Tuning an antibody against the RecR Toprim domain

A tyrosine sits in a short loop between a helix and a strand of the target, the Toprim domain of recombination protein RecR from Sphingopyxis alaskensis. The binder is an antibody Fv modelled against this surface. Every structure and binding effect here is inferred by computation, not observed.

Target sequence: RSLCVVEEVSDLWALDKSRLFPGKYHVLGGRLSALEGVRPQDLSIDALVTRVAAGGIDEVVLAMNATLEGQTTAHYLAERLEGYPVRLTQLAHGLP

Starting binder: VH: EVQLVQSGAEVKKPGESLKISCKGSGYTSTNYAVGWVRQMPGKGLEWMGIIHPQEGVIRYSPSFQGQVTISADKSISTAYLQWSSLKASDTAMYYCARRELSDESLRLVAYWGQGTLVTVSS VL: QSVLTQPPSVSGAPGQRVTISCTGSSSNIGGGNLVHWYQQLPGTAPKLLIYGNNRRPSGVPDRFSGSKSGTSASLAITGLQSEDEADYYCQSQDNSLPALVFGGGTKLTVL

A model of the two together, with the target as the first chain:
Amino acid sequence: RSLCVVEEVSDLWALDKSRLFPGKYHVLGGRLSALEGVRPQDLSIDALVTRVAAGGIDEVVLAMNATLEGQTTAHYLAERLEGYPVRLTQLAHGLP
Amino acid sequence: EVQLVQSGAEVKKPGESLKISCKGSGYTSTNYAVGWVRQMPGKGLEWMGIIHPQEGVIRYSPSFQGQVTISADKSISTAYLQWSSLKASDTAMYYCARRELSDESLRLVAYWGQGTLVTVSS
Amino acid sequence: QSVLTQPPSVSGAPGQRVTISCTGSSSNIGGGNLVHWYQQLPGTAPKLLIYGNNRRPSGVPDRFSGSKSGTSASLAITGLQSEDEADYYCQSQDNSLPALVFGGGTKLTVL
């Protein structure tokens, strides 16, 4: 059972149209940014962790944008999900 | 300054129980996981398990499932590792560790306790 | 029977470059899981050296670098110094156990 994590709703629509991912989605509402002061509590990260902790998910696909901030966000999520029984997969996409 | 301070060295006999602690200080968050690592004399690092205090989720390495109990008390920022009946093969150094994201740089920072030496001998 | 395999030892002369390999499988490194590296100086607790395959924490010099390819990861140390003599461990998540796993460790000797 797979959960695809995206930064914005527009990313969800792009992936859904392509039919690349038939599973469920989780929208963070942005990306972590030291420069703009976007912190973990400003994004839907705790909700993601709660959703994973509830069980029934065996794969989390991190579909962050191919940017420094997207990679930083993906690394943070990987840290928060460490030790849960899920596979972590990165799906590289960066073009609209 | 963030620190993880572990309880002191222990000398025990086989069959005795033991609970060692890892207290966090210098920070207020309990949202990040605490891991436990064993290092037997002259050997490498072994991941024992992890506790996510906010979610209440505990995961053990299969090698340690049923052998130890991991727990936490969020009110005093302390994680515990516990044996109900020690064996001589439990003689080792035990570390607690925590990783977290630095607020300013968004870089990972890791904190390790100083270790608790447990000696189990007849 | 370490899930992640490292050479037991490597050596190099001061100023030289050494690499330490960490060989896993499709259930861990090859499954997209990140690789972390730890340094343990004699008589001390381990410290984080590289995280997320190739990122350095604050205070780790840029002569330490990490990479990942396929089912394997590598730690590179350039400009080798005597204080680099330590044990080095890779760590990743294994999806089949499931568990976090350390490699068996590599003792680095500076000649």

Binder residues are marked HC (heavy chain) or LC (light chain), and unmarked residues belong to the target. Numbering runs sequentially along each chain, without an antibody scheme. Each design is built on and compared with the current lead, initially the starting binder.

Problem 1. HC D103, in CDR-H3, has no steady target contact, while LC Q93, in CDR-L3, hydrogen-bonds to the backbone of G83, Y84 and V86. Could HC D103E/LC Q93R weaken the interaction?

Solution. Unlikely; it is predicted to strengthen it, and this design becomes the current lead. HC E103 forms a salt bridge with R39. LC R93 forms one with E82 and keeps the backbone bonds to Y84 and V86. Longer side chains reaching opposite charges may explain the gain, but neither change can be credited alone.

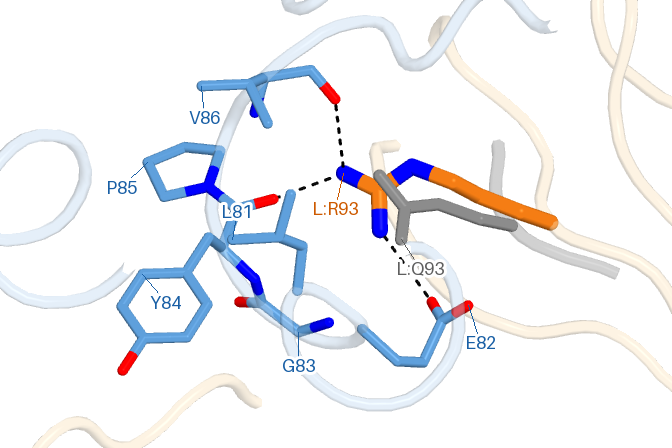
LC Q93R beside target residues L81 to V86, with the old side chain gray, the new one orange and the target blue. Each close-up shows one of several predicted models, with close polar atoms joined by dashes; the discussion ignores those that don't recur across predictions.

Problem 2. LC R55, in CDR-L2, lies against Q71 and H75 and hydrogen-bonds to T72. Suppose LC R55N is swapped in. Would that be an upgrade?

Solution. No, the prediction is more of a wash, and the current lead stays. The shorter asparagine only grazes Q71 and H75, suggesting that the arginine's contacts with this helix add little.

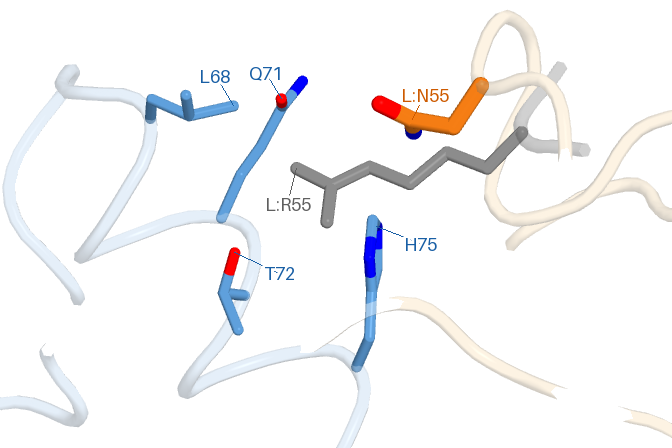
LC R55N with target residues Q71, T72 and H75.

Problem 3. LC N33, in CDR-L1, only brushes L88, while LC R93 holds E82 and the backbone of Y84 and V86. LC N33Y/LC R93F: good idea or bad idea?

Solution. Bad idea; predicted binding drops, and the pair is discarded. The tyrosine rests on V86 and R87 and bonds to the V86 backbone, but the phenylalanine merely lies against G83. Losing the arginine's charge and hydrogen bonds probably outweighs the new contacts, though the changes are not separated.

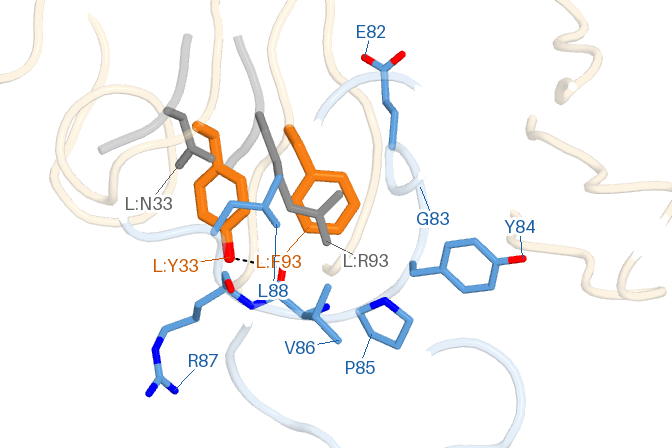
LC N33Y/LC R93F with target residues E82 to L88.

Problem 4. LC G52, in CDR-L2, scarcely reaches H75. Can you tell whether LC G52E improves affinity?

Solution. No, computed affinity drops, so glycine stays. The glutamate touches and hydrogen-bonds to H75, while LC R55 loses T72 and H75, and HC L101 loses P40. Design 2 suggests those arginine contacts are dispensable, so the cost may instead come from crowding, or from adding an acid beside the helix carrying E79.

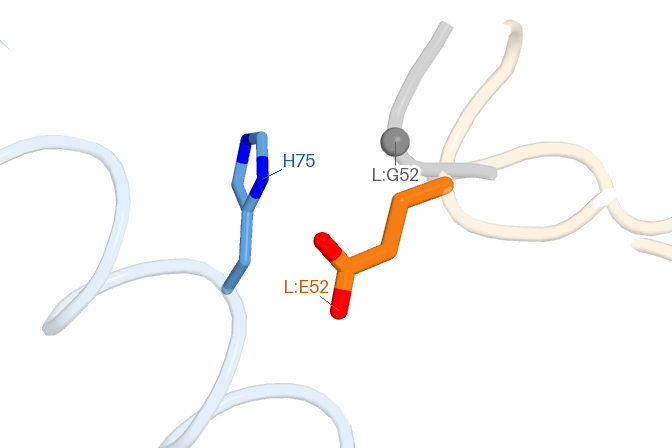
LC G52E with target residue H75.

Problem 5. HC N31, in CDR-H1, makes glancing contact with R80. Could HC N31Y weaken the interaction?

Solution. Unlikely; binding is expected to stay similar, and the change is not kept. The tyrosine leans on R80 and bonds to its backbone. Losses elsewhere, including the contact of HC Y32 with Y76 and the bond from HC E55 to Y84, may cancel the benefit.

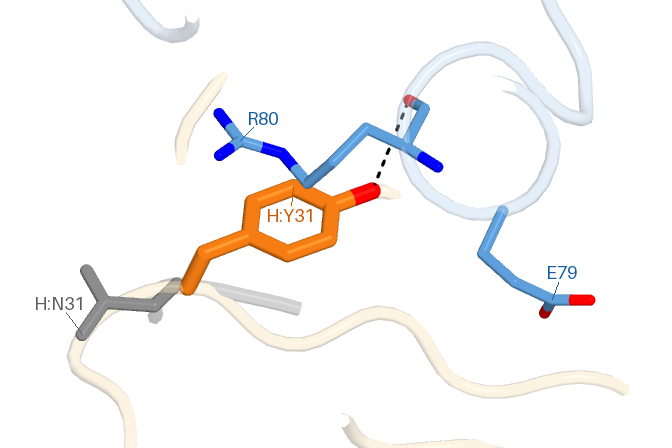
HC N31Y with target residues E79 and R80.

Problem 6. LC L100, in CDR-L3, sits against E82. Suppose LC L100Y is introduced. Would that be an upgrade?

Solution. No, a predicted downgrade, so leucine stays. The tyrosine still touches E82, and HC L101 loses P40. The larger ring may fit less comfortably, but the contacts do not clearly explain the result.

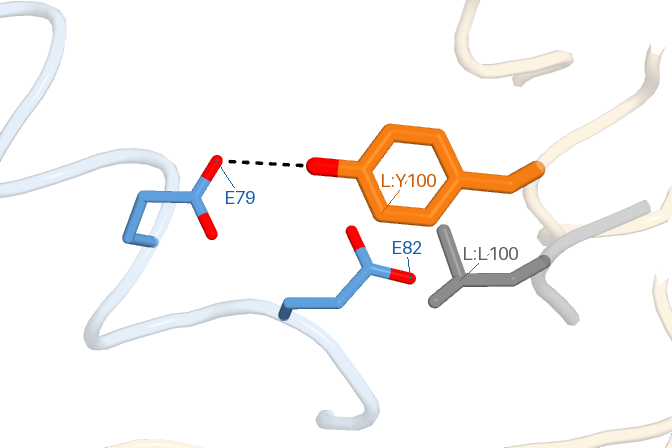
LC L100Y with target residues E79 and E82.

Problem 7. LC L34, in CDR-L1, rests on H75, and LC R93 pairs with E82 and bonds to the nearby backbone. LC L34H/LC R93L: good idea or bad idea?

Solution. Bad idea; modelled binding drops sharply, and both changes are discarded. The histidine still meets H75, but LC L93 has no steady contact, and HC E55 loses its salt bridge with R80. A leucine side chain cannot replace arginine's polar bonds, which is the likely cause, although the histidine may contribute.

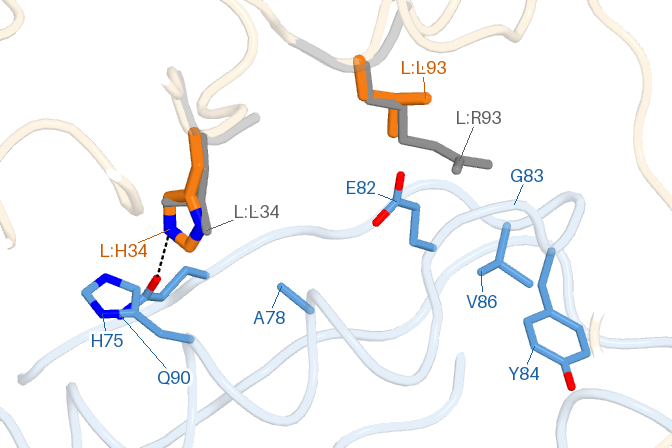
LC L34H/LC R93L with target residues including H75, E82, Y84 and V86.

Problem 8. HC V57, in CDR-H2, nestles against Y84. Can you tell whether HC V57W improves affinity?

Solution. No, predicted affinity falls steeply, and valine stays. The complex cannot be modelled reliably, so there are no new contacts to read. Tryptophan is plausibly too large for the space beside Y84.

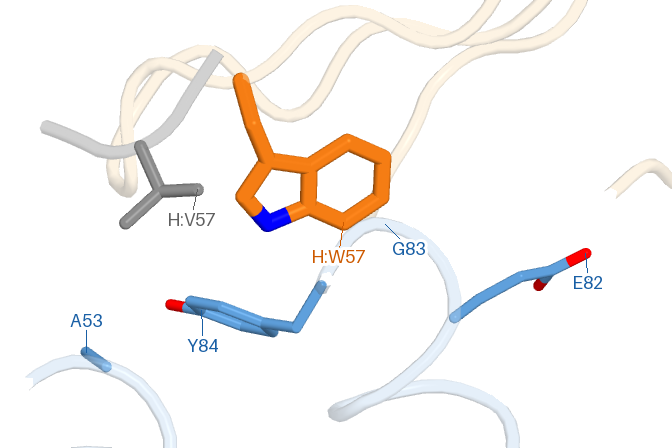
HC V57W with target residues A53, E82, G83 and Y84.

Problem 9. HC Y32, in CDR-H1, lies against Y76. Could HC Y32E weaken the interaction?

Solution. Yes, it is predicted to weaken it greatly, and tyrosine stays. No trustworthy binding arrangement emerges. Because design 5 loses the Y76 contact without net harm, the trouble may be the new charge or the loss of a ring that supports the binder's own loops.

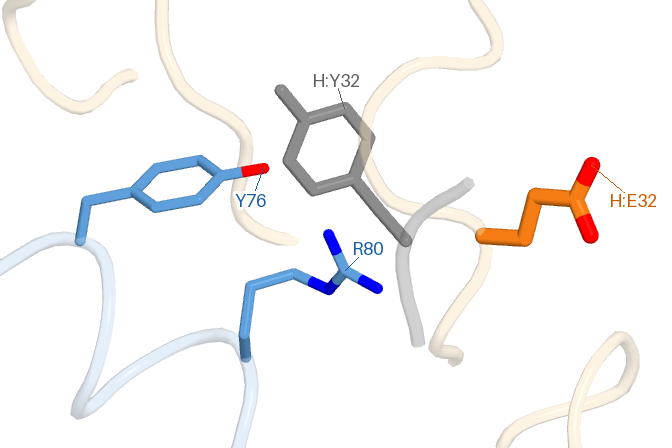
HC Y32E with target residues Y76 and R80.

Problem 10. LC P98, in CDR-L3, has no steady target contact in the current lead. Suppose LC P98I is swapped in. Would that be an upgrade?

Solution. Yes, a predicted upgrade, and it becomes the current lead. The isoleucine packs against P85, LC R93 gains contact with L88, and LC N95 bonds to the L88 backbone, although some HC contacts lapse. A nonpolar side chain suits the P85 ring, and removing the binder's proline may let its loop settle along the strand.

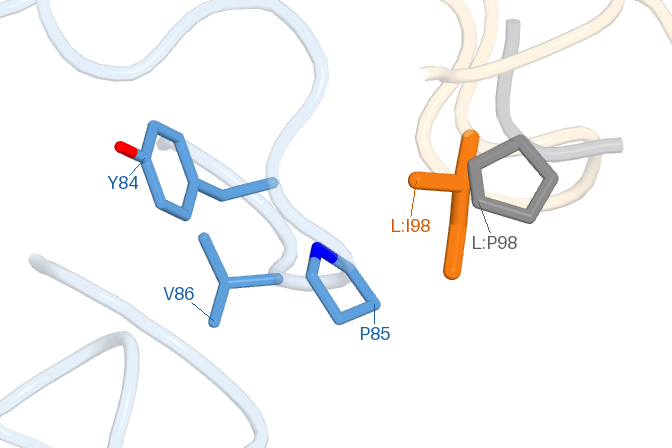
LC P98I with target residues Y84, P85 and V86.

Problem 11. HC S29, in CDR-H1, makes no lasting contact with the target. HC S29F: good idea or bad idea?

Solution. Bad idea; computed binding drops a long way, so serine stays. The phenylalanine finds no steady contact either, while HC N31 loses R80, HC Y32 loses Y76, and LC N95 loses its bond to L88. The bulky ring may act indirectly by distorting CDR-H1.

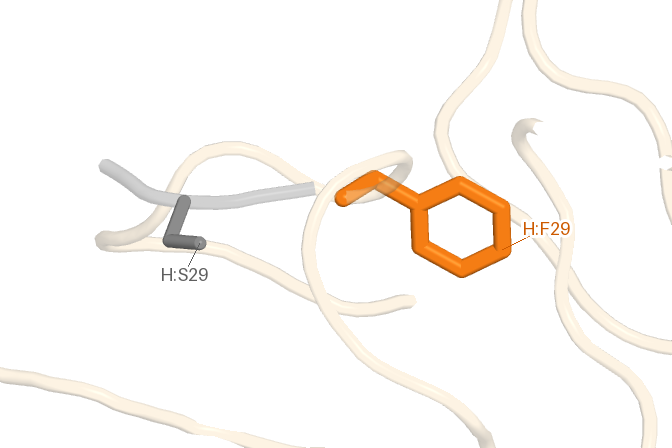
HC S29F, with no target residue near enough to be drawn.

Problem 12. LC R93 now touches L88 as well as holding E82 and the backbone of Y84 and V86. Can you tell whether LC R93D improves affinity?

Solution. No, expected affinity drops severely, and arginine stays. The binder cannot be placed with confidence. Aspartate probably repels E82 and cannot donate the backbone hydrogen bonds. This single change supports the reading of designs 3 and 7.

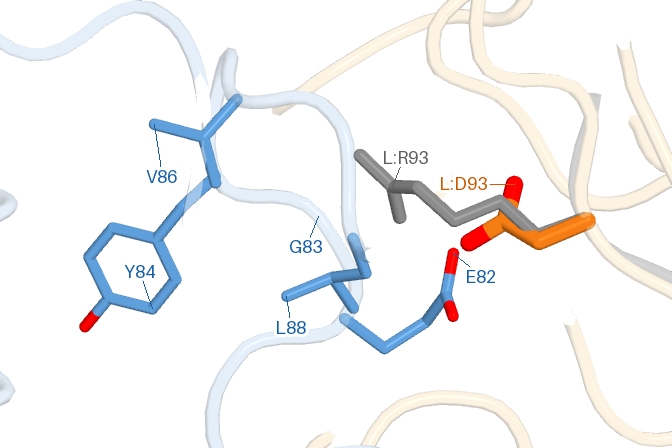
LC R93D with target residues E82, G83, Y84, V86 and L88.

Problem 13. LC G32, in CDR-L1, makes a backbone-to-backbone hydrogen bond with Q90. Could LC G32I weaken the interaction?

Solution. Unlikely; it is predicted to strengthen it greatly, and this design becomes the current lead. The isoleucine contacts A74 on the helix and L88, T89 and Q90 on the strand. The binder shifts, with HC H52 gaining a hydrogen bond to Y84 and HC E55 losing its salt bridge with R80. Nonpolar packing between helix and strand probably drives the gain, perhaps helped by the shift.

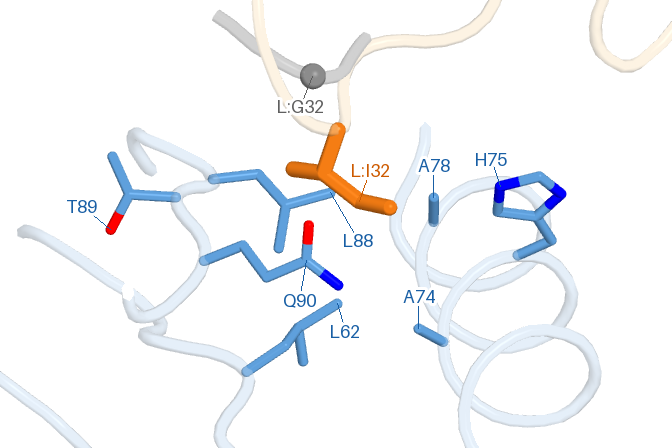
LC G32I with target residues including A74, L88, T89 and Q90.

Problem 14. HC H52, in CDR-H2, lies against G83 and Y84 and hydrogen-bonds to Y84. HC E103 now touches P40 and sits near the like charge of D46. Suppose HC H52F/HC E103D is swapped in. Would that be an upgrade?

Solution. No, more of a wash in the model, and the current lead stays. The phenylalanine covers G83 and Y84 without the hydrogen bond, and the aspartate only skims P40, Q41 and Y76. Neither that bond nor the glutamate's reach seems essential, though the changes could offset each other.

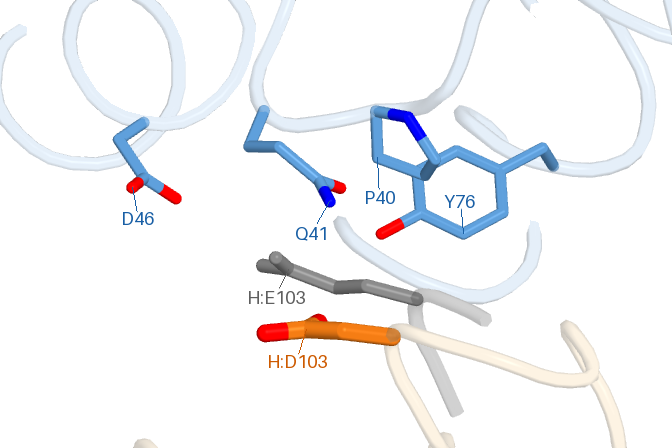
HC E103D with target residues P40, Q41, D46 and Y76.

Problem 15. HC H52 still rests on G83 and Y84 and bonds to the latter. HC H52N: good idea or bad idea?

Solution. Bad idea; predicted binding drops heavily, so histidine stays. The asparagine bonds to the G83 backbone and touches Y84, but LC I32 loses A74 and HC R59 loses P85, among other shifts. Taken with design 14, this suggests that a ring matters more here than a hydrogen bond.

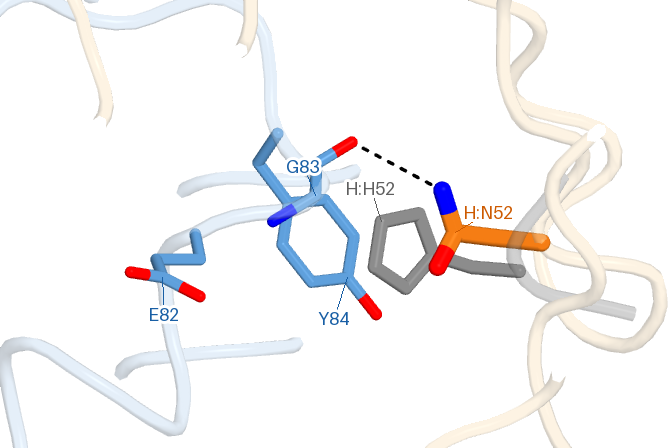
HC H52N with target residues E82, G83 and Y84.

Problem 16. HC R59, in CDR-H2, leans on P85. Can you tell whether HC R59K improves affinity?

Solution. No, computed affinity is steady, and the change is not kept. The lysine only brushes G83 and P85, while HC H52 and LC R93 adjust their bonds to the target loop. Keeping a long, positive side chain appears to be enough.

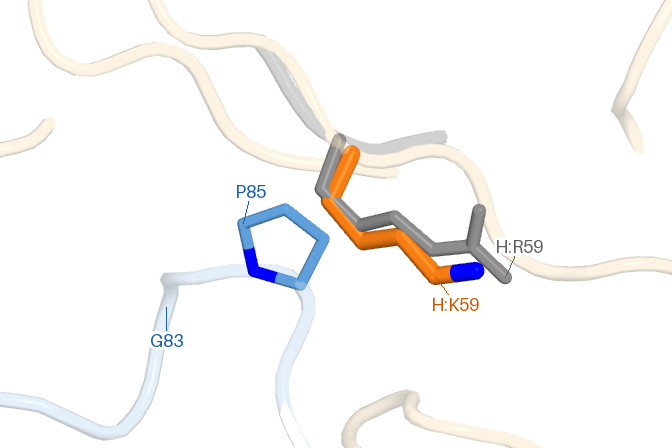
HC R59K with target residues G83 and P85.

Problem 17. HC E55, in CDR-H2, touches A53 and Y84 and hydrogen-bonds to Y84. LC N95, in CDR-L3, lies against R87 and bonds to the L88 backbone. Could HC E55I/LC N95E weaken the interaction?

Solution. Yes, it is expected to weaken it greatly, and the pair is discarded. The isoleucine still touches Y84 but loses A53 and the hydrogen bond. LC E95 keeps the asparagine's contacts and packs against L88, yet forms no salt bridge with R87. The losses at HC position 55 may be responsible, but neither change is tested alone.

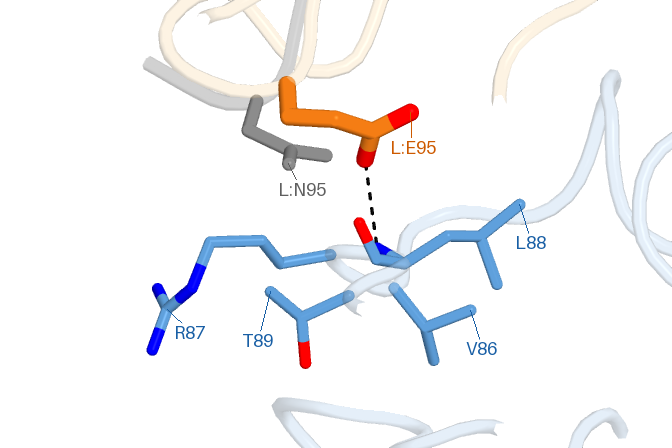
LC N95E with target residues V86, R87, L88 and T89.

The best design overall is design 13, which carries HC D103E/LC G32I/LC Q93R/LC P98I. It is predicted to bind far better than the starting binder, and its interface is modelled with confidence.

Final binder: VH: EVQLVQSGAEVKKPGESLKISCKGSGYTSTNYAVGWVRQMPGKGLEWMGIIHPQEGVIRYSPSFQGQVTISADKSISTAYLQWSSLKASDTAMYYCARRELSEESLRLVAYWGQGTLVTVSS VL: QSVLTQPPSVSGAPGQRVTISCTGSSSNIGGINLVHWYQQLPGTAPKLLIYGNNRRPSGVPDRFSGSKSGTSASLAITGLQSEDEADYYCQSRDNSLIALVFGGGTKLTVL

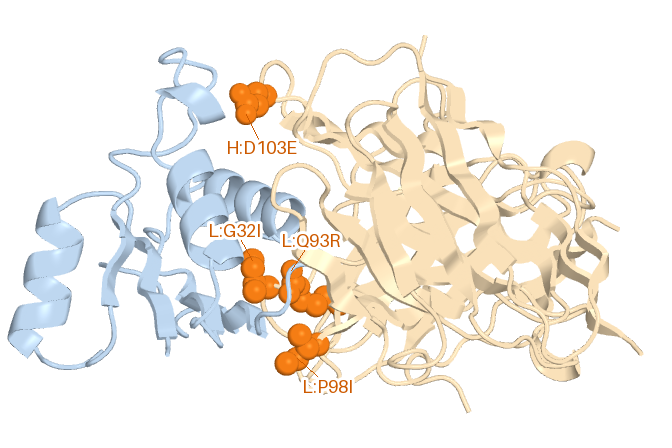
The whole final complex, with the target pale blue, the binder pale orange and the side chains that differ from the start as orange spheres.

The predictions favor a binder that grips the target from E82 to Q90 while covering the adjoining helix. On the light chain, they favor isoleucine at LC 32, between A74 and the strand, and at LC 98, against P85 and V86. They also favor arginine at LC 93, which in the best design bonds to the backbone of L81, Y84 and V86, while HC R99 and LC H36 supply polar partners for E82. Around Y84, they favor a ring at HC 52, a compact nonpolar side chain at HC 57 and, less certainly, glutamate at HC 55. LC 55, HC 31, HC 59 and probably HC 103 tolerate the changes tried.

The predictions disfavor acids at LC 52, LC 93 and HC 32, large aromatic side chains at HC 29, HC 57 and LC 100, and probably nonpolar replacements at LC 93. They also advise caution with positions such as HC 29, which can affect the interface without steadily touching the target.